# Nanobody design against a Herbaspirillum antibiotic biosynthesis monooxygenase

Target, antibiotic biosynthesis monooxygenase from an unclassified Herbaspirillum: MQKILISYSTRPERADENADLIRDVFDELRKTAPEGLRYMALRAANGQFFHFLQAPEGVEPFAQSEAFASFQWDIRTRLLAPAQRLDVTVVGSYGMTDDDS

Starting nanobody, numbered sequentially along the chain: QVQLQESGGGLEQPGGSLRLSCATSGVEFRNAVKGWYRQAPGKQRELVATFLTERRIKYADFVEGRFTISRDNAKNTVYLQMNGLRPEDTAVYYCHAFFYSFRRGETYNYWGQGTQVTVSS

A model of the two together, with the target as the first chain:
């Protein structure tokens, strides 16, 4: 399992649009229910966004996602600076995942 | 591999119509953002219309309701219906597909070879 944390800040006037695009991704995921993908997106009051994802290694988790492609298509026009992408290890988790099987 | 092939360009008079087609193959990207750009001589390539999702379409302001983008997923084909053509629509029209690789953190842009649209003045 690959675990990735992504963070960035949007231009203030583009934050709501960015959140709406993310909601479209989650609406799509609820319909497609891709195996092995776990994903949470967060918006902070200061305009920062965080994406925490777990996906099988060697898999493109969004290869079948028009909504994710659309979220990415013009993302650079919404960001104040390039997004940061970190490979991470979970130090602890509680109540955040429903899949312990 | 992804391949895009445009057709349907040609010469028209002002007020006329053309229907452009873009056949796509390499279908692992069929949910990619797909659309149309154009480039007139000496100008930058500019967006005309694109599907962001099946229900979310973006048109450039200059389209002014004259063009309609559509697609047939069974045929892996994207269309641009162009009505009310004007001399300033003269350009090479390119089919475009955008894909994001989450695994690699990279964008991919695929372009067709273009089809010429000429509107007489």
């Amino acid at each position: 399992m690959q675990k990735i944390l992504i963070s960035y800040s949007t231009r203030p006037e583009r934050a709501d649009e960015n959140a709406d695009l993310i909601r479209d991704v989650f609406d799509e995921l609820r319909k497609t229910a891709p195996e092995g993908l776990r994903y949470m997106a967060l918006r902070a009051a200061n305009g920062q966004f965080f994406h925490f994802l777990q996906a099988p290694e060697g898999v493109e988790p969004f290869a079948q996602s028009e909504a994710f492609a659309s979220f990415q298509w013009d993302i650079r026009t919404r960001l104040l600076a390039p997004a940061q992408r970190l490979d991470v290890t979970v130090v602890g988790s509680y109540g955040m995942t429903d899949d312990d099987s | 591999q992804v391949q895009l092939q445009e057709s349907g360009g040609g010469l028209e008079q002002p007020g006329g119509s053309l229907r452009l087609s873009c056949a796509t193959s390499g279908v692992e990207f069929r949910n990619a953002v797909k659309g149309w750009y154009r480039q007139a001589p000496g100008k930058q390539r500019e967006l005309v219309a694109t599907f962001l999702t099946e229900r979310r379409i973006k048109y450039a302001d200059f389209v002014e309701g004259r063009f309609t983008i559509s697609r047939d997923n069974a045929k892996n084909t994207v269309y641009l219906q162009m009505n009310g053509l004007r001399p300033e629509d003269t350009a090479v029209y390119y089919c475009h597909a955008f894909f994001y690789s989450f695994r690699r953190g990279e964008t991919y842009n695929y372009w067709g070879q273009g089809t010429q649209v000429t509107v007489s003045s």

All structures and outcomes here are computed predictions, plausible but not verified by measurement.

## 1. Positions 54 and 98

The swaps were E to R at position 54 and F to I at position 98, and the prediction was, in short, much worse. In CDR2, E54 had hydrogen-bonded through its backbone to target E66, while F98 in CDR3 had packed against target Q72 and W73. The variant could not be placed reliably, and either the charge reversal or the missing ring may have been responsible. The starting design remained the reference.

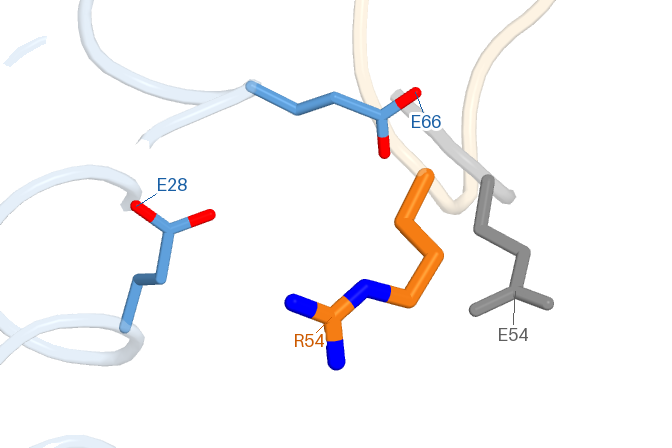
E to R at position 54, overlaid on the earlier pose near target E28 and E66, with the old side chain gray, the new one orange and target residues blue. In every panel, a dashed line is a polar contact in that particular model; a bond that most other predictions lack is treated as absent in the text.

## 2. Positions 101 and 102

Here S to N at position 101 and F to V at position 102 lowered predicted binding. In CDR3, S101 had hydrogen-bonded to target E60. F102 had sat in a hydrophobic pocket of target I4, I6, L53, P61, F62 and F68, its backbone bonded to target E60 and R85. The variant's pose was uncertain, perhaps because valine was too short for that pocket. Neither swap was kept.

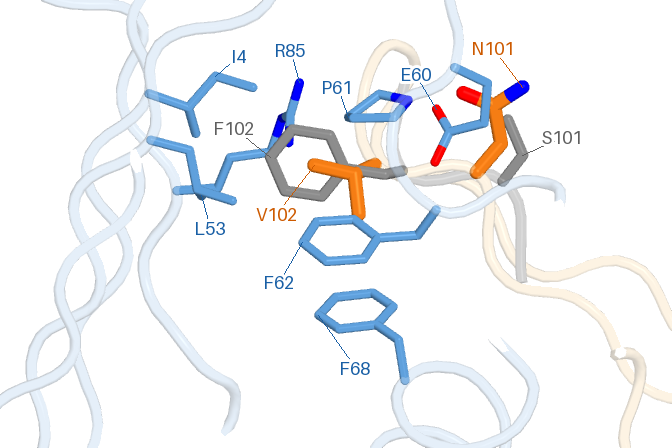
S to N at position 101 and F to V at position 102, with target I4, L53, E60, P61, F62, F68 and R85.

## 3. Positions 32 and 105

With A to G at position 32 and G to E at position 105, predicted binding improved greatly. In CDR3, G105 had only grazed target R85, whereas E105 packed against it and formed a salt bridge. Position 32 in CDR1 stayed marginal, brushing target A69 and now E66. Binder R56 also gained packing on target L21, and F102 on target R85. The charge pair was a plausible cause, though the swaps were not separated. This design became the reference.

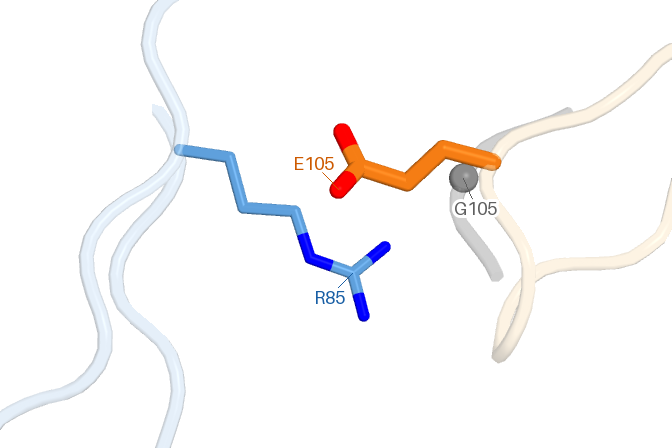
G to E at position 105, beside target R85.

## 4. Positions 28 and 103

The variant with E to T at position 28 and R to H at position 103 was modelled as binding about as well as the reference. T28 in CDR1 lost a faint contact with target Q64. H103 in CDR3 kept the arginine's packing on target G58 and E60 and its backbone bond to E60, suggesting that arginine was not essential. Gains elsewhere, including a salt bridge from binder R55 to target D24, came with the loss of binder L52's backbone bond to target S70. The reference stood.

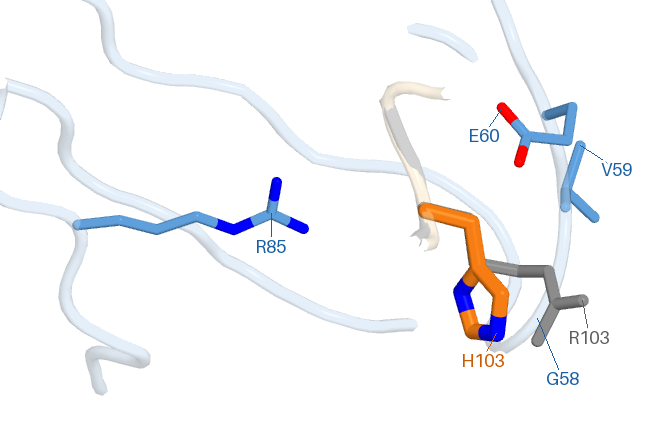
R to H at position 103, with target G58, V59, E60 and R85.

## 5. Positions 56 and 102

Relative to the reference, R to V at position 56 and F to H at position 102 sharply weakened the predicted association. R56 in CDR2 had lain against target L21, a contact that a short valine might not reach. Histidine put a smaller, more polar ring in place of the phenylalanine that had filled the target's pocket. No dependable pose emerged to tell these effects apart, and both swaps were dropped.

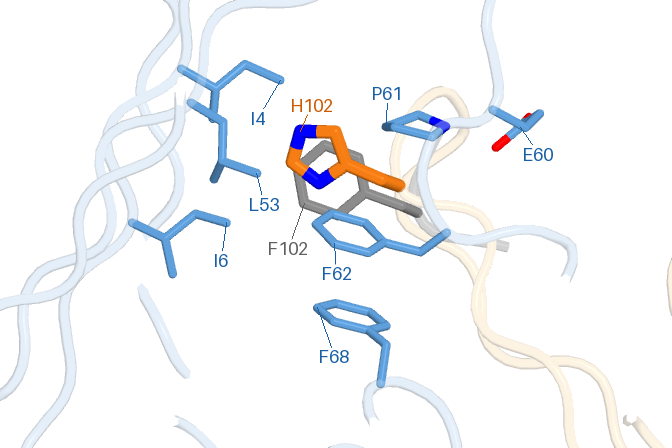
F to H at position 102, with target I4, I6, L53, E60, P61, F62 and F68.

## 6. Positions 33 and 102

The forecast for V to L at position 33 and F to Q at position 102 was far worse. V33 in CDR1 had packed on the target helix at A69, S70 and W73, where leucine may have been too bulky. Glutamine offered the hydrophobic pocket a polar amide instead of a ring. Both explanations were tentative because the binding mode was unresolved, and the reference was unchanged.

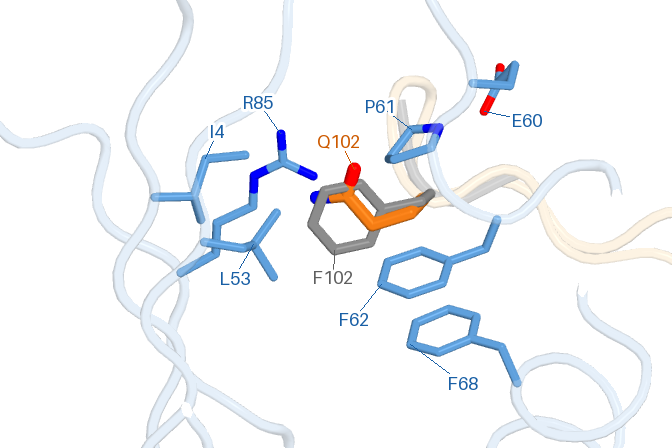
F to Q at position 102, with target I4, L53, E60, P61, F62, F68 and R85.

## 7. Position 98

Here F to W at position 98 raised predicted binding. Tryptophan kept the packing on target Q72 and W73 and also reached target A69, so the larger ring probably covered the helix better. Binder R56 gained a salt bridge to target E17 and hydrogen bonds to target S70, while binder L52 lost its backbone bond to S70. As the only swap in this step, W98 earned the credit and entered the reference.

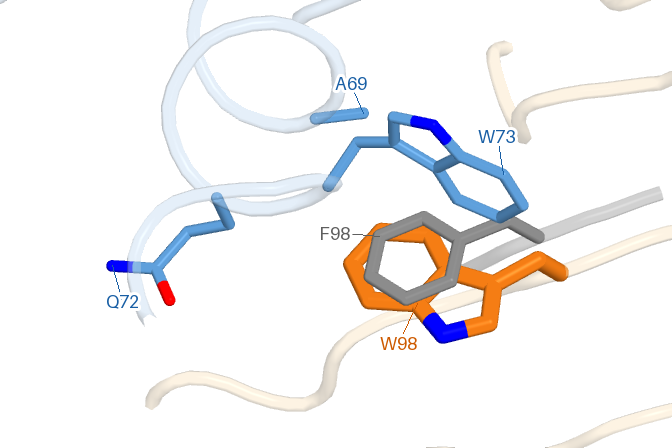
F to W at position 98, with target A69, Q72 and W73.

## 8. Positions 100 and 104

With Y to F at position 100 and R to V at position 104, computed binding deteriorated badly. In CDR3, Y100 had packed on target F68 and Q72, and R104 had only skimmed target E60. No trustworthy pose remained, and those contacts did not explain so large a drop. Losing a hydroxyl, or a positive charge near the acidic target residue, might have mattered. Both swaps were discarded.

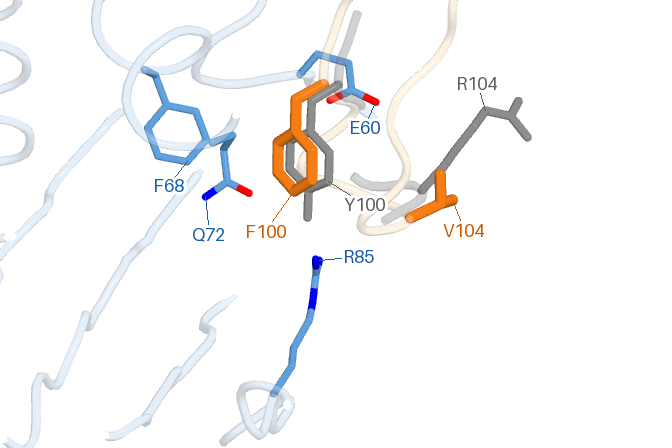
Y to F at position 100 and R to V at position 104, with target E60, F68, Q72 and R85.

## 9. Positions 58 and 102

The variant with K to R at position 58 and F to L at position 102 was modelled as a much weaker binder. K58 in CDR2 had formed a salt bridge with target D74, but R58 only brushed D74 and W73. L102 kept the backbone bonds and the packing on target P61, F62 and F68, yet lost target I4, I6, L53 and R85. Hydrophobicity alone seemed insufficient without the ring's reach. The reference stayed in place.

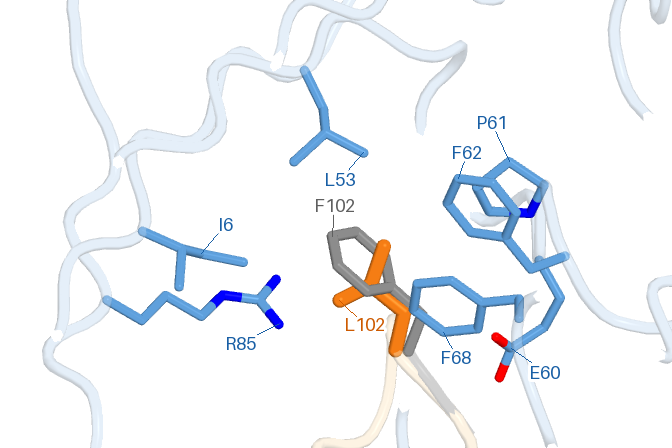
F to L at position 102, with target I6, L53, E60, P61, F62, F68 and R85.

## 10. Positions 30 and 105

Compared with the reference, R to K at position 30 and E to R at position 105 weakened the predicted association. K30 in CDR1 packed on target Q64, which the arginine had only grazed. R105 still lay against target R85, but the salt bridge gave way to neighboring positive charges. That repulsion was the likelier cause and supported the reading of step 3. Neither swap was carried forward.

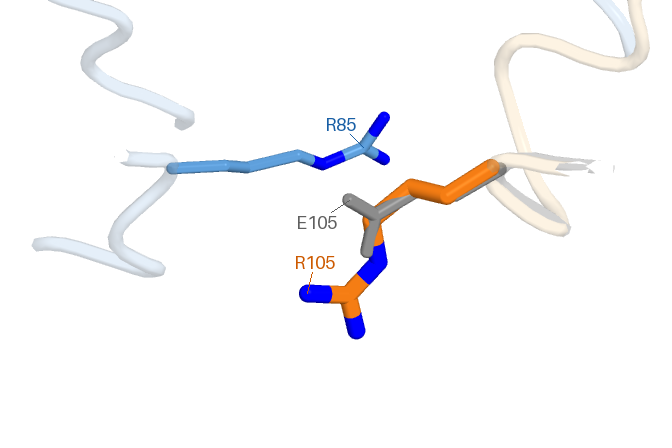
E to R at position 105, beside target R85.

## 11. Positions 58 and 101

In a word, K to N at position 58 with S to N at position 101 was predicted to be neutral. N58 gave up the salt bridge to target D74 and N101 the hydrogen bond to target E60, while binder R103 gained a hydrogen bond to target Q2. Both lost interactions therefore looked dispensable, which pointed to position 102 as the main problem in steps 2 and 9. The reference was retained.

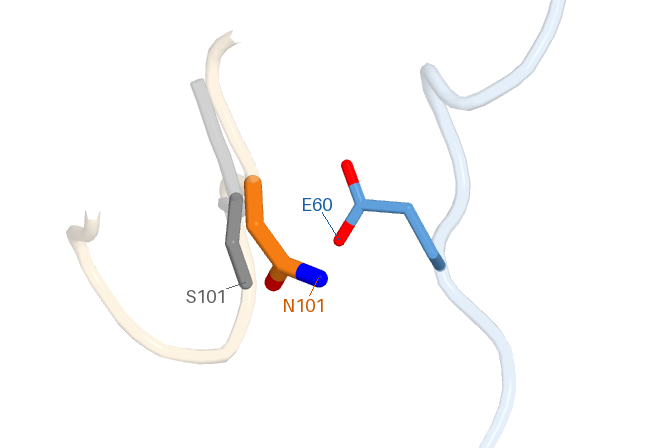
S to N at position 101, beside target E60.

## 12. Positions 102 and 105

Here F to Y at position 102 and E to D at position 105 lowered predicted binding steeply. D105 preserved both the packing and the salt bridge with target R85. Y102 held its backbone bonds and still touched target L53, P61 and F62, but no longer packed on target I4, I6, F68 or R85. The pocket probably had trouble accommodating the added hydroxyl, although the shorter acid could have contributed. The pair was set aside.

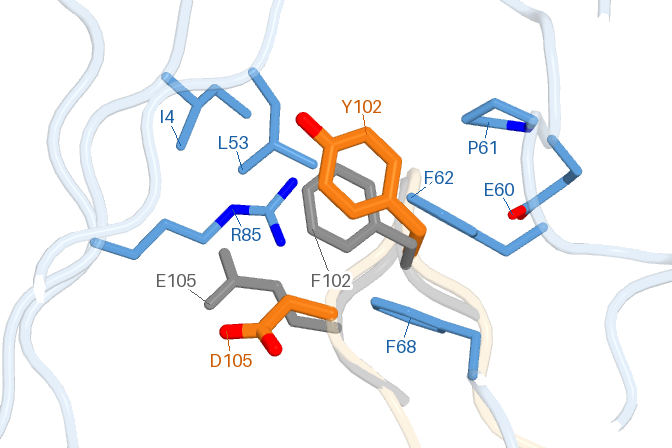
F to Y at position 102 and E to D at position 105, with target I4, L53, E60, P61, F62, F68 and R85.

## 13. Positions 53 and 103

With T to E at position 53 and R to V at position 103, predicted binding fell heavily. T53 in CDR2 had packed on target E66, so glutamate there risked repulsion. Valine, branched close to the backbone, might have disturbed the contacts with target G58 and E60 that both arginine and histidine had made. The variant had no convincing pose to check either idea against, and it was not kept.

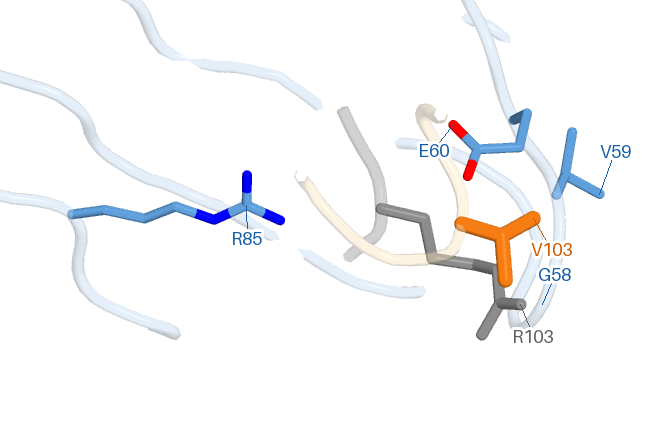
R to V at position 103, overlaid on the earlier pose with target G58, V59, E60 and R85.

## 14. Position 102

The variant with F to S at position 102 was modelled as a far weaker binder. A small polar serine could hardly replace the ring's packing in the target's pocket, and the nanobody no longer had a well-defined placement. This step isolated position 102, supporting the idea that its side chain anchored the interface. The reference kept its phenylalanine.

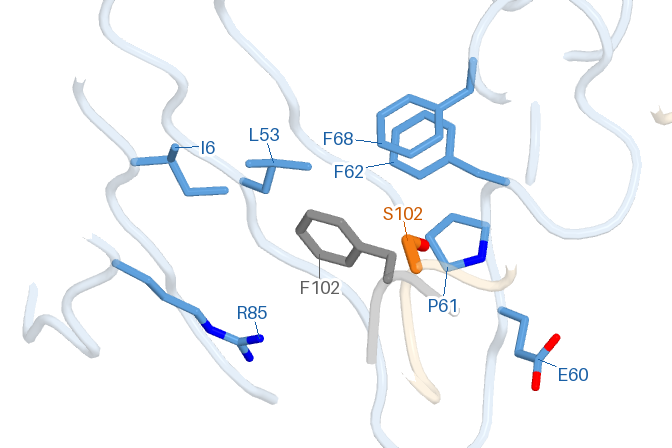
F to S at position 102, with target I6, L53, E60, P61, F62, F68 and R85.

## 15. Positions 28 and 57

Relative to the reference, E to P at position 28 and I to T at position 57 strengthened the predicted association. P28 lost the glutamate's slight contact with target Q64, and position 57 in CDR2 made no lasting contact before or after. Instead, binder R30 gained a backbone-to-backbone hydrogen bond with target A63, and binder R103 a salt bridge with target E60. The effect seemed indirect, perhaps through proline stiffening CDR1, but neither swap was tried alone. Both joined the reference.

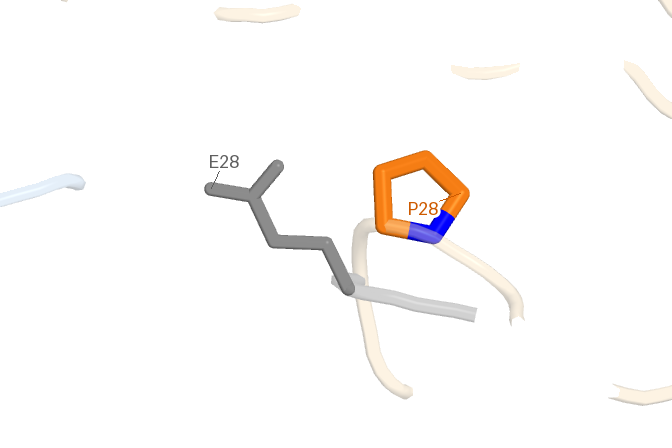
E to P at position 28, with no target residue near enough to be drawn.

## 16. Position 53

The predicted verdict on T to A at position 53 was worse. Alanine lost the threonine's packing on target E66 and only brushed target S70, and binder R103 lost its salt bridge to target E60. Together with step 13, this suggested that the site suited an uncharged side chain large enough to reach target E66. T53 was retained.

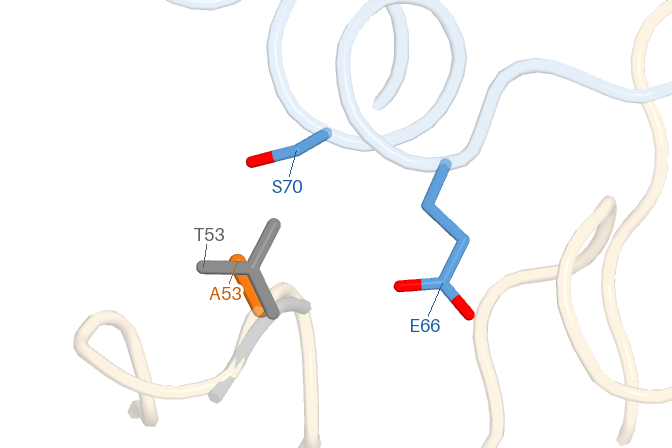
T to A at position 53, with target E66 and S70.

## 17. Position 33

Here V to F at position 33 lowered predicted binding greatly. F33 still packed on target A69 and W73, but the surrounding contacts shifted. Binder F29 lost its packing on target E60, R30 its backbone bond to target A63, and T53 its packing on target E66. New contacts from binder E54 to target E66 and from binder F99 to target E60 and A63 apparently did not compensate. Extra bulk probably displaced the loops, as leucine may have done in step 6. The swap was rejected.

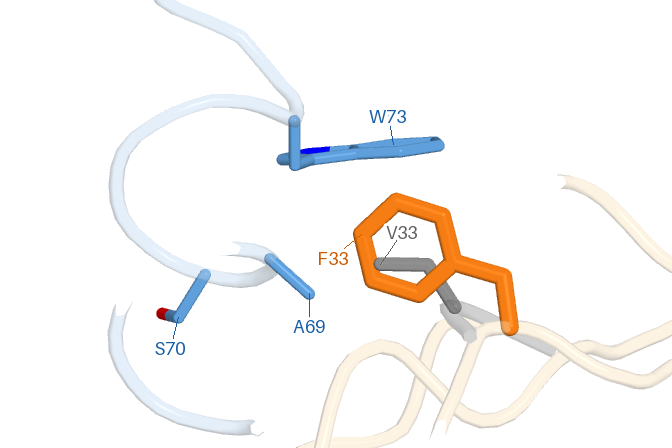
V to F at position 33, with target A69, S70 and W73.

## Final design

The best design came from step 15 and carried P28, G32, T57, W98 and E105. It was predicted to bind far better than the start, with a confidently modelled interface.

Final sequence: QVQLQESGGGLEQPGGSLRLSCATSGVPFRNGVKGWYRQAPGKQRELVATFLTERRTKYADFVEGRFTISRDNAKNTVYLQMNGLRPEDTAVYYCHAWFYSFRREETYNYWGQGTQVTVSS

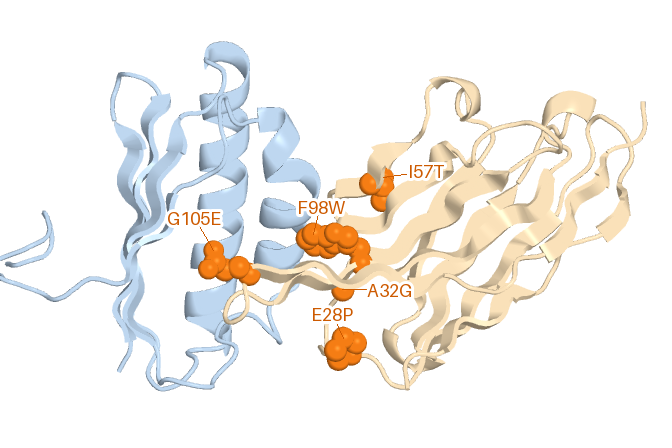
The whole final complex, with the target pale blue, the binder pale orange and side chains that differ from the start as orange spheres.

## What the target wanted

Above all, the predictions favored phenylalanine at binder position 102, filling the pocket of target I4, I6, L53, P61, F62 and F68 while its backbone bonded to target E60 and R85. Every variant that replaced it did worse, whether with a smaller, more polar or hydroxylated side chain, though only serine was tried alone.

Along the target helix from F68 to W73, they favored a large aromatic at binder position 98 and a compact valine at 33, with Y100 left in place. Threonine at 53 suited target E66. Among charges, they favored glutamate at 105 opposite target R85. The final model also paired binder R55, R56 and R103 with acidic target residues, although histidine was tolerated at 103 and the polar contacts at 58 and 101 seemed optional. P28, G32 and T57 came from successful pairs, with their individual value unknown.

The predictions argued against replacing F102, adding bulk at 33, trimming 53 to alanine or placing a positive charge beside target R85.